# Side-chain swaps in a nanobody against a Buchnera nuclease

The nanobody covered a patch of the putative pre-16S rRNA nuclease of Buchnera aphidicola where strands, a connecting loop and the end of a helix meet, mixing polar, aliphatic and aromatic side chains. All structures and binding effects described here were computed, and none was measured.

Target sequence: MLILSFDFGTKNIGAAIGQNITYTAHALNSIKVIKGIPDWKKISYLIKYWMPKLIIVGYPLHMDGSKQKMTQKTIIFSKLLKKKYHIDVQLHDERLTTIEAKSILYTNGGYKKLKKKNIDSLSAALILESWFQKTKFKKI

Starting nanobody: QVQLVESGGGLVQAGGSLRLSCAASGFTHKILEMAWYRQAPGKEREWVAAIEFDYGITKYADSVKGRFTISRDNAKNTVYLQMNSLKPEDTAVYYCYVFSRGQYWGQGTQVTVSA

This is the structural model for those sequences.
């Protein structure tokens, strides 16, 4: 089965596609957010193209116990995905993926690979891979 | 039309080596990953190794780490599985897997490792 993941942000949304046969995820082109509005046409294209059975959305960690504005925006985004596409959406808590994405891109492509959109989509892939490790699949 | 052609299987004595290849053709969408799976008689199909195409990242099952190497020919959609230090437990049908817009399986190639 195919799984689509998002790393939600106020200017860019990272996207990745994965599958439960090798438990791997692949970064996709990031999605623009213009005036606080995600590019829903691009999101709809991804869903029509991949036909995922599940969507994973990265859940920003709260560092000091207080509610973050990004946390609420992420929850709203997740609810809109469920409402628009009727696909199950799960939040997954993975706070270190942006740091890990930077390290991977630096190692494989140096400074040119550190553009924000590359980081966001690789973070979405790492979120999905982290989700796979938590929820093992027994069959191919 | 999509085609996966596996080759390189055969009979080998324990401690020997084999090199499998899988040639993918007819894909109209970008290939994201190619992998090898195997299925021994009476067992479920299990993952062996994978290579991701954008960054070239390789991954291996614990049972084959240090003995098997997955690689690709960048000019072709072809991957190889170099299998060294083969054991009777490695006896199986080996399947090529492709992740593109969908998931695709080869017909399989038999690997038999005799004592």
């Amino acid at each position: 089965m195919l799984i689509l993941s998002f790393d939600f942000g106020t200017k860019n949304i990272g996207a990745a596609i994965g599958q439960n046969i090798t438990y791997t995820a692949h970064a996709l082109n990031s999605i623009k957010v213009i005036k606080g509005i995600p590019d829903w046409k691009k999101i709809s294209y991804l869903i029509k193209y991949w036909m995922p059975k599940l969507i994973i959305v990265g859940y920003p960690l709260h560092m000091d116990g207080s509610k973050q504005k990004m946390t609420q925006k992420t929850i709203i985004f997740s609810k809109l995905l469920k409402k628009k596409y009727h696909i199950d959406v799960q939040l997954h808590d993975e706070r270190l993926t942006t740091i890990e994405a930077k390290s991977i891109l630096y190692t494989n492509g140096g400074y040119k690979k550190l553009k924000k959109k590359n980081i966001d989509s690789l973070s979405a892939a790492l979120i999905l891979e982290s989700w796979f490790q938590k929820t093992k699949f027994k069959k191919i | 039309q999509v085609q996966l052609v596996e080759s390189g299987g055969g009979l080998v004595q324990a401690g020997g080596s084999l090199r499998l290849s899988c040639a993918a053709s007819g894909f109209t969408h970008k290939i994201l990953e190619m992998a090898w799976y195997r299925q021994a008689p009476g067992k479920e199909r299990e993952w062996v190794a994978a290579i991701e195409f954008d960054y070239g990242i390789t991954k291996y099952a614990d049972s084959v780490k240090g003995r098997f190497t997955i690689s690709r020919d960048n000019a072709k959609n072809t991957v190889y599985l170099q299998m060294n230090s083969l054991k009777p437990e490695d006896t199986a049908v080996y399947y090529c897997y492709v992740f593109s817009r969908g998931q695709y399986w080869g017909q399989g190639t038999q690997v038999t490792v005799s004592a």

Numbering runs sequentially along each chain, without an antibody scheme. Each candidate was made by swapping binder residues in the parent, the best design up to that point, and was compared with it.

## E52D, Y55G and Q103H

In the binder's CDR2, E52 lay against target H26 and Y55 against target L105, while Q103 in CDR3 touched target I21. The candidate scored below the parent. It had no reliable pose, so lost packing from the shortened CDR2 side chains was only a possible cause.

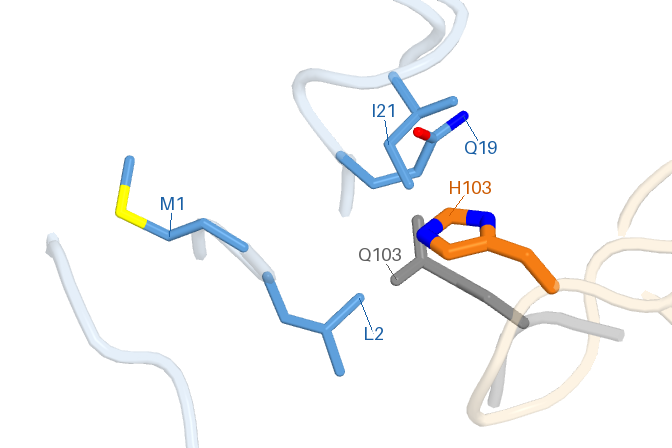
Q103H near target M1, L2, Q19 and I21, with the old side chain gray, the new one orange and target residues blue. Dashes in these pictures mark polar contacts in a single prediction; the text follows the consensus of the predictions, so the two can differ.

## L32N, Y97L and F99L

L32 in CDR1 rested on target H26 and W50. In CDR3, Y97 hydrogen-bonded to target Q19 and touched target I21 and T22, while F99 covered target L2, Q19, H26 and W50. Together the swaps were predicted to impair binding. The new contacts were uncertain, but a polar amide and two leucines may have covered this surface less well.

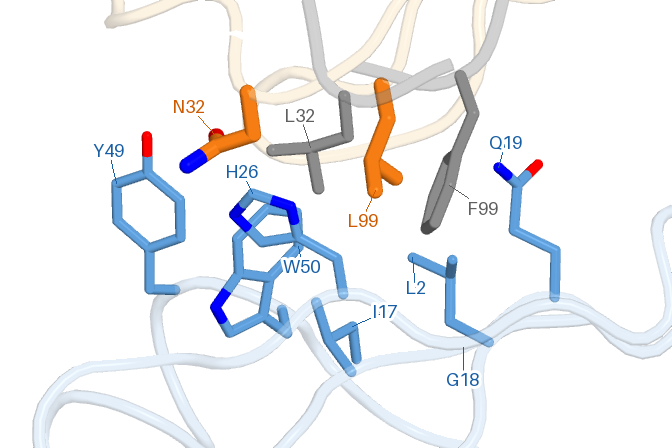
F99L and L32N beside target L2, Q19, H26 and W50.

## E33Q and Y97R

E33 in CDR1 hydrogen-bonded to target Q19, T22, T24 and H26, and Y97 leaned on target Q19, I21 and T22. This candidate was predicted to bind worse and could not be placed with confidence. Neutralizing the carboxylate may have weakened its hydrogen bonds, or arginine may have fitted poorly beside target I21.

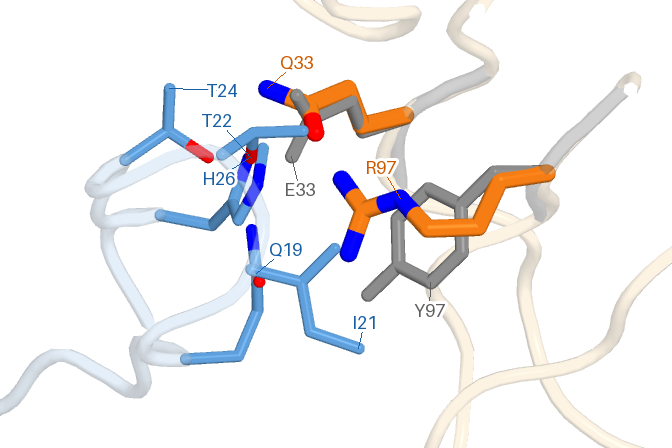
E33Q and Y97R laid onto the parent's pose, with target Q19, I21, T22, T24 and H26.

## L32E

The binder's L32 sat against the rings of target H26 and W50. Glutamate in its place was predicted to be harmful. No dependable pose emerged, although the cost of burying a charge against those rings offered a likely reason.

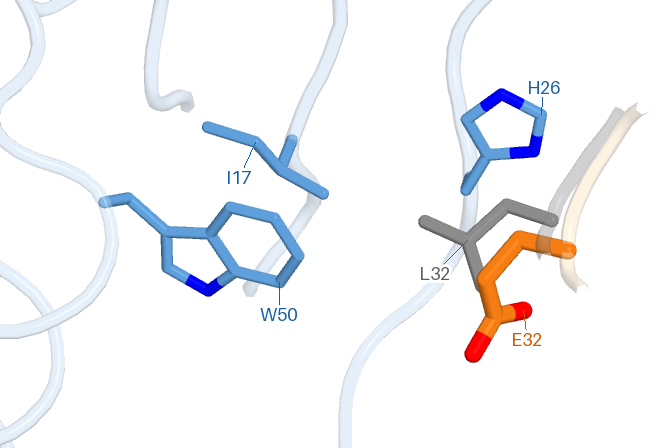
L32E next to target I17, H26 and W50.

## H29M, E33H and R101I

H29 in CDR1 hydrogen-bonded to Y49 on the target helix, which R101 in CDR3 also touched. E33 bonded to the polar cluster around target T24. The combination was predicted to diminish binding. Its geometry was unresolved, and polar contacts could have been lost at either site.

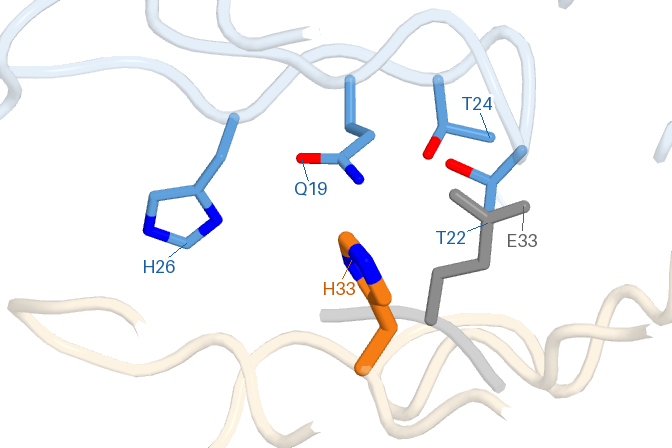
E33H among target Q19, T22, T24 and H26.

## H29F and E33L

Hydrophobic residues replaced H29, the partner of target Y49, and E33, the partner of target Q19, T22, T24 and H26. The result scored below the parent. No pose was trustworthy, but neither new side chain could form the old hydrogen bonds, which plausibly contributed.

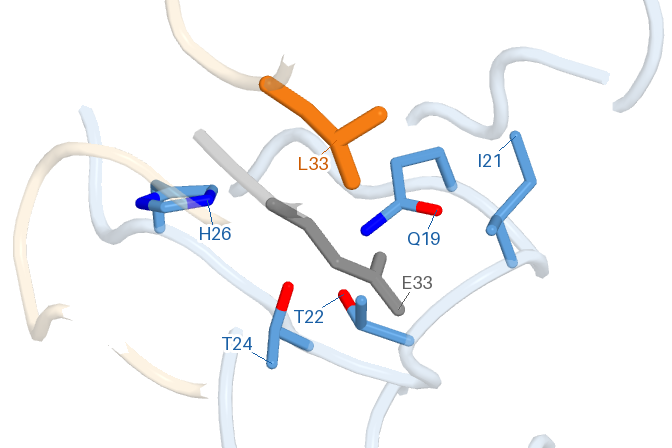
E33L with target Q19, I21, T22, T24 and H26.

## E33L

Here E33, with its bonds to target Q19, T22, T24 and H26, was replaced alone. The swap was predicted to impair binding. Although the leucine's placement was uncertain, this isolated change suggested that the target's amide, hydroxyl and imidazole groups needed a polar partner.

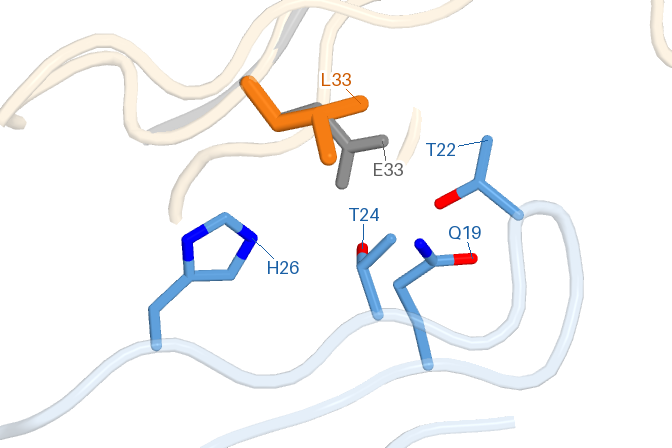
E33L superimposed on the parent's pose near target Q19, T22, T24 and H26.

## F99Y and R101G

F99 nestled among target L2, Q19, H26 and W50, and R101 lay along target Y49. The candidate was predicted to bind worse, with no well-defined pose. The added hydroxyl may have crowded the site, or glycine may have given up helix contact and loosened CDR3.

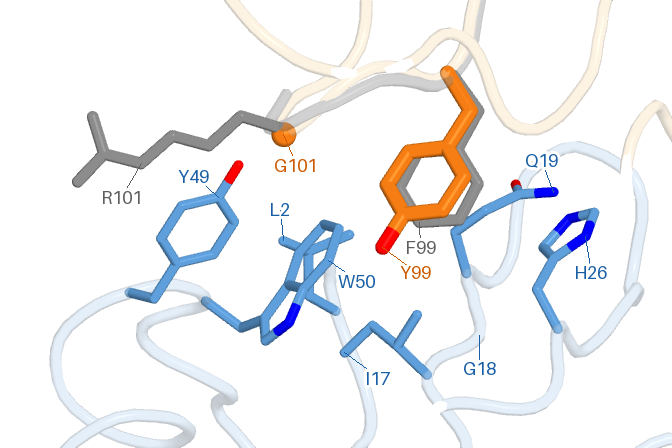
F99Y and R101G laid onto the parent's pose, with target L2, Q19, H26, Y49 and W50.

## Q103E

The binder's Q103 touched target I21. Turning its amide into a carboxylate was predicted to be harmful. The new contacts could not be established, but because the two residues have similar shapes, the added charge or lost hydrogen-bond donor was the likelier cause.

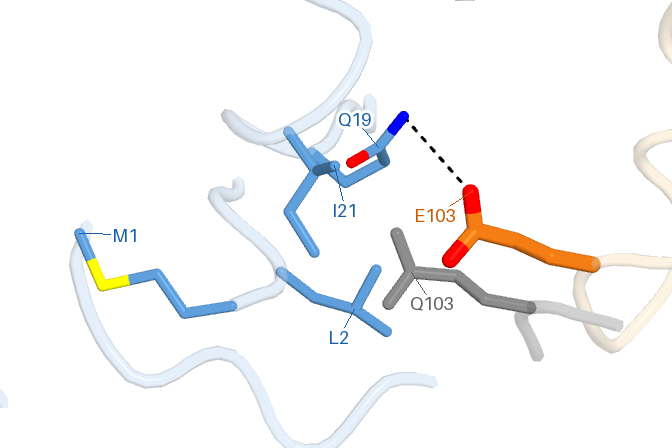
Q103E beside target M1, L2, Q19 and I21.

## L32W, E52D and Y55H

In the parent, still the starting design, L32 touched target H26 and W50, E52 touched target H26, and Y55 reached target L105. These swaps were predicted to improve binding, and all were carried forward.

W32 kept the leucine's partners and added target L28, whereas D52 only grazed target H26 and H55 made no lasting contact. Elsewhere, Q103 gained hydrogen bonds to target Q19 and the backbone of target M1, while E33 lost its packing against target H26 and framework Y37 let go of target T22. Broader coverage by the indole ring was a plausible reason for the gain, though no swap was isolated.

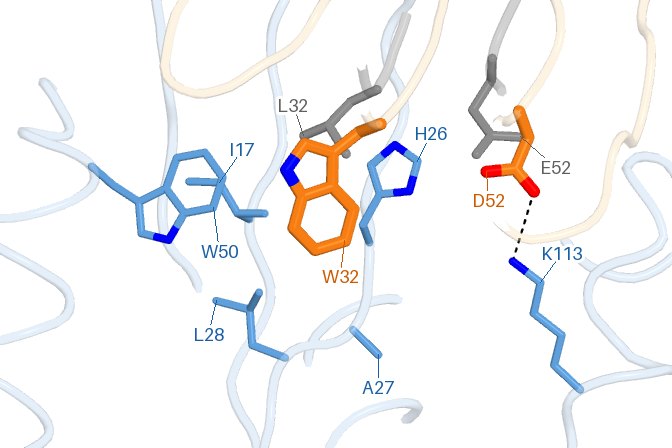
L32W and E52D with target H26, L28, W50 and K113.

## W32V and R101K

W32 spanned target H26, L28 and W50, while R101 lay against target Y49 and hydrogen-bonded to its backbone. The candidate scored far below the new parent and lacked a reliable pose. Valine was probably too small to span that surface, and lysine may not have reproduced arginine's contacts.

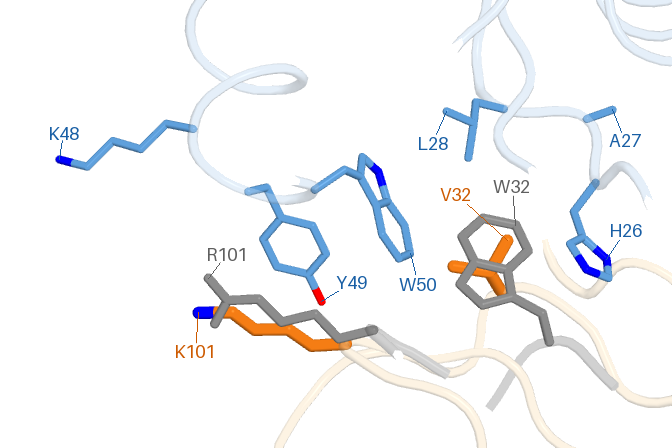
W32V and R101K near target H26, L28, Y49 and W50.

## E33D and Y97F

In this parent, E33 hydrogen-bonded to target T22 and T24, and Y97 bonded to target Q19 while touching target I21 and T22. The pair was predicted to boost binding and was kept.

D33 bonded to and packed against target T24 and H26. F97 gave up the hydrogen bond but stayed against target Q19, I21 and T22. The shorter acid may have fitted better beside the binder's W32, and the tyrosine hydroxyl appeared dispensable, but the two effects could not be separated.

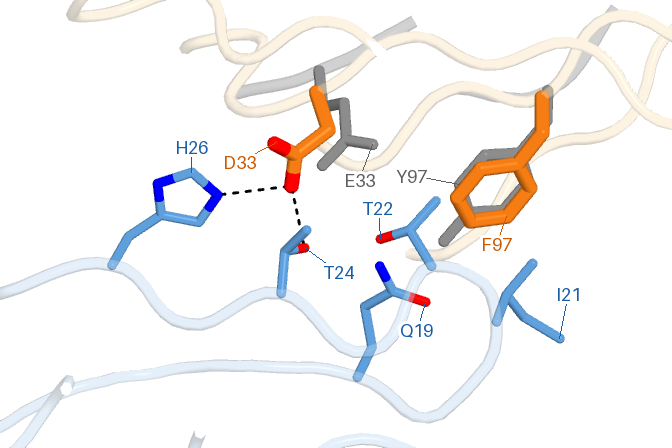
E33D and Y97F facing target Q19, I21, T22, T24 and H26.

## H29L and D33N

H29 hydrogen-bonded to target Y49, and D33 to target T24 and H26. With both replaced, the nanobody was predicted to bind far worse, and its position was uncertain. Asparagine preserved the size of aspartate, so the missing charge may have mattered, as may the loss of the histidine's bond.

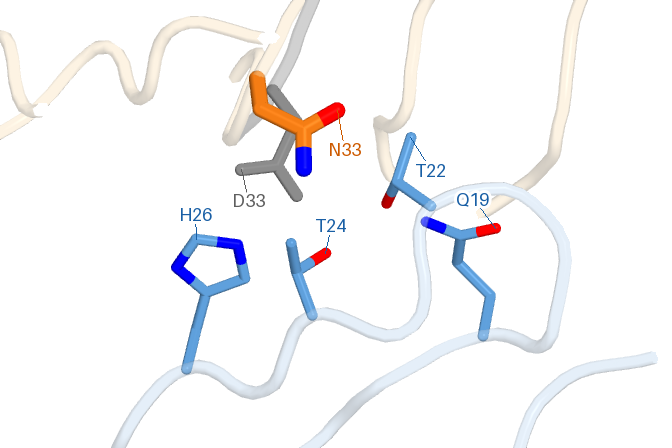
D33N overlaid on the parent's pose beside target Q19, T22, T24 and H26.

## G102R

G102 in CDR3 had no consistent contact with the target. Arginine there was predicted to be helpful, and this candidate became the parent. R102 hydrogen-bonded to the backbone of target Y49 and W50 and lay against target M51. Its long side chain probably brought hydrogen-bond donors to carbonyls left exposed at the end of the helix.

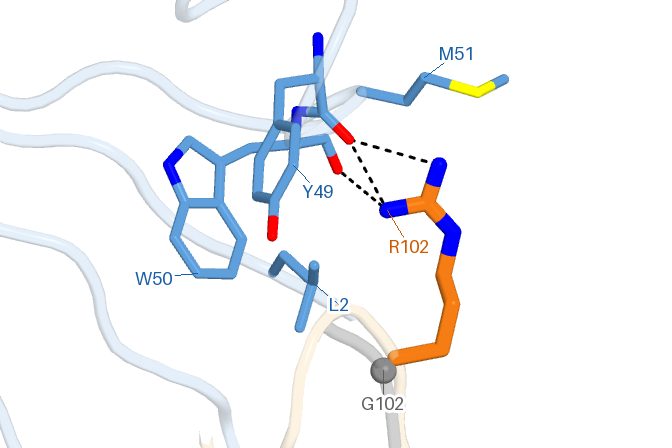
G102R with target L2, Y49, W50 and M51.

## W32H, D33E and Q103S

W32 covered target H26, L28 and W50, and D33 bonded to target T24 and H26. Q103 now touched target L2 and bonded to target Q19, N20 and the M1 backbone. The swaps were predicted to diminish binding sharply, leaving no credible pose. Since glutamate at 33 had served in earlier parents, the smaller residues at 32 and 103 may have borne much of the cost.

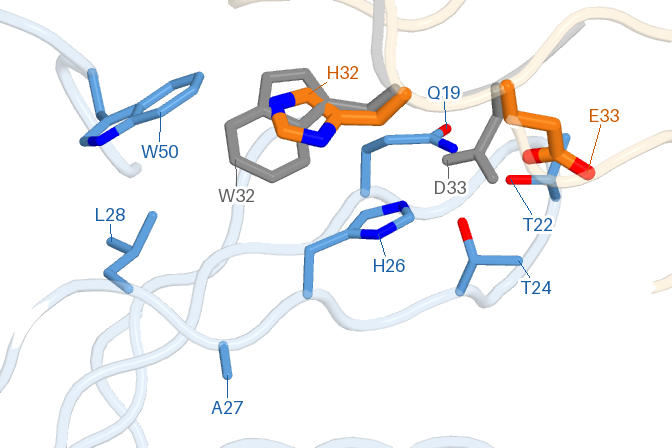
D33E and W32H laid onto the parent's pose, with target T24, H26, L28 and W50.

## F99N and R101Y

F99 contacted target L2, Q19, H26 and W50, and R101 held target Y49 through packing and a backbone hydrogen bond. This candidate scored far below the parent. Its contacts were unresolved, but asparagine probably could not replace the ring's packing, and tyrosine may have missed the backbone bond.

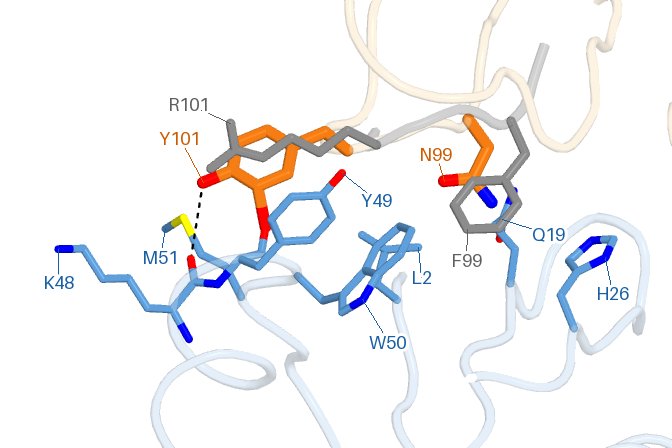
F99N and R101Y among target L2, Q19, H26, Y49 and W50.

## The design with L32W, E33D, E52D, Y55H, Y97F and G102R

The G102R candidate was the best overall. It was predicted to bind far better than the starting nanobody, and its interface was modelled with confidence.

Final sequence: QVQLVESGGGLVQAGGSLRLSCAASGFTHKIWDMAWYRQAPGKEREWVAAIDFDHGITKYADSVKGRFTISRDNAKNTVYLQMNSLKPEDTAVYYCFVFSRRQYWGQGTQVTVSA

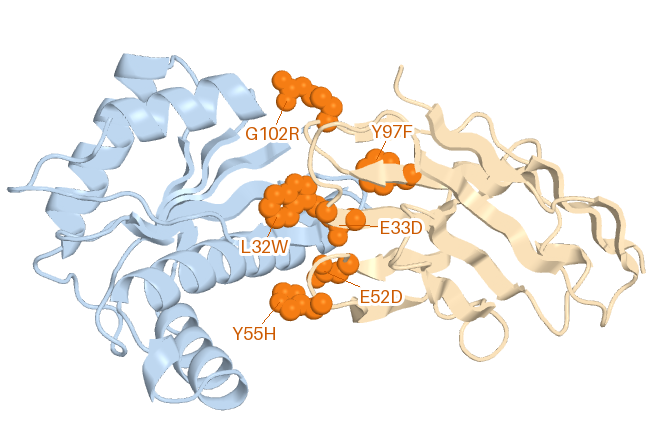
The whole final complex, with the target pale blue, the binder pale orange and side chains that differ from the start as orange spheres.

The predictions favored aromatic packing at the center of the interface, with binder W32 and F99 against target H26 and W50. Binder F97 and the framework residues Y37 and W105 gathered around target I21. Hydrogen bonds flanked this packing: a short acid at binder position 33 for target T24 and H26, a neutral amide at 103 for target M1, Q19 and N20, and histidine at 29 with arginines at 101 and 102 for the end of the target helix. CDR2 made little contact in the final model.

Single swaps argued against an acid at binder position 32 or 103 and against leucine at 33. Less directly, combined swaps disfavored shrinking W32, neutralizing the acid at 33, or replacing H29, F99 or R101.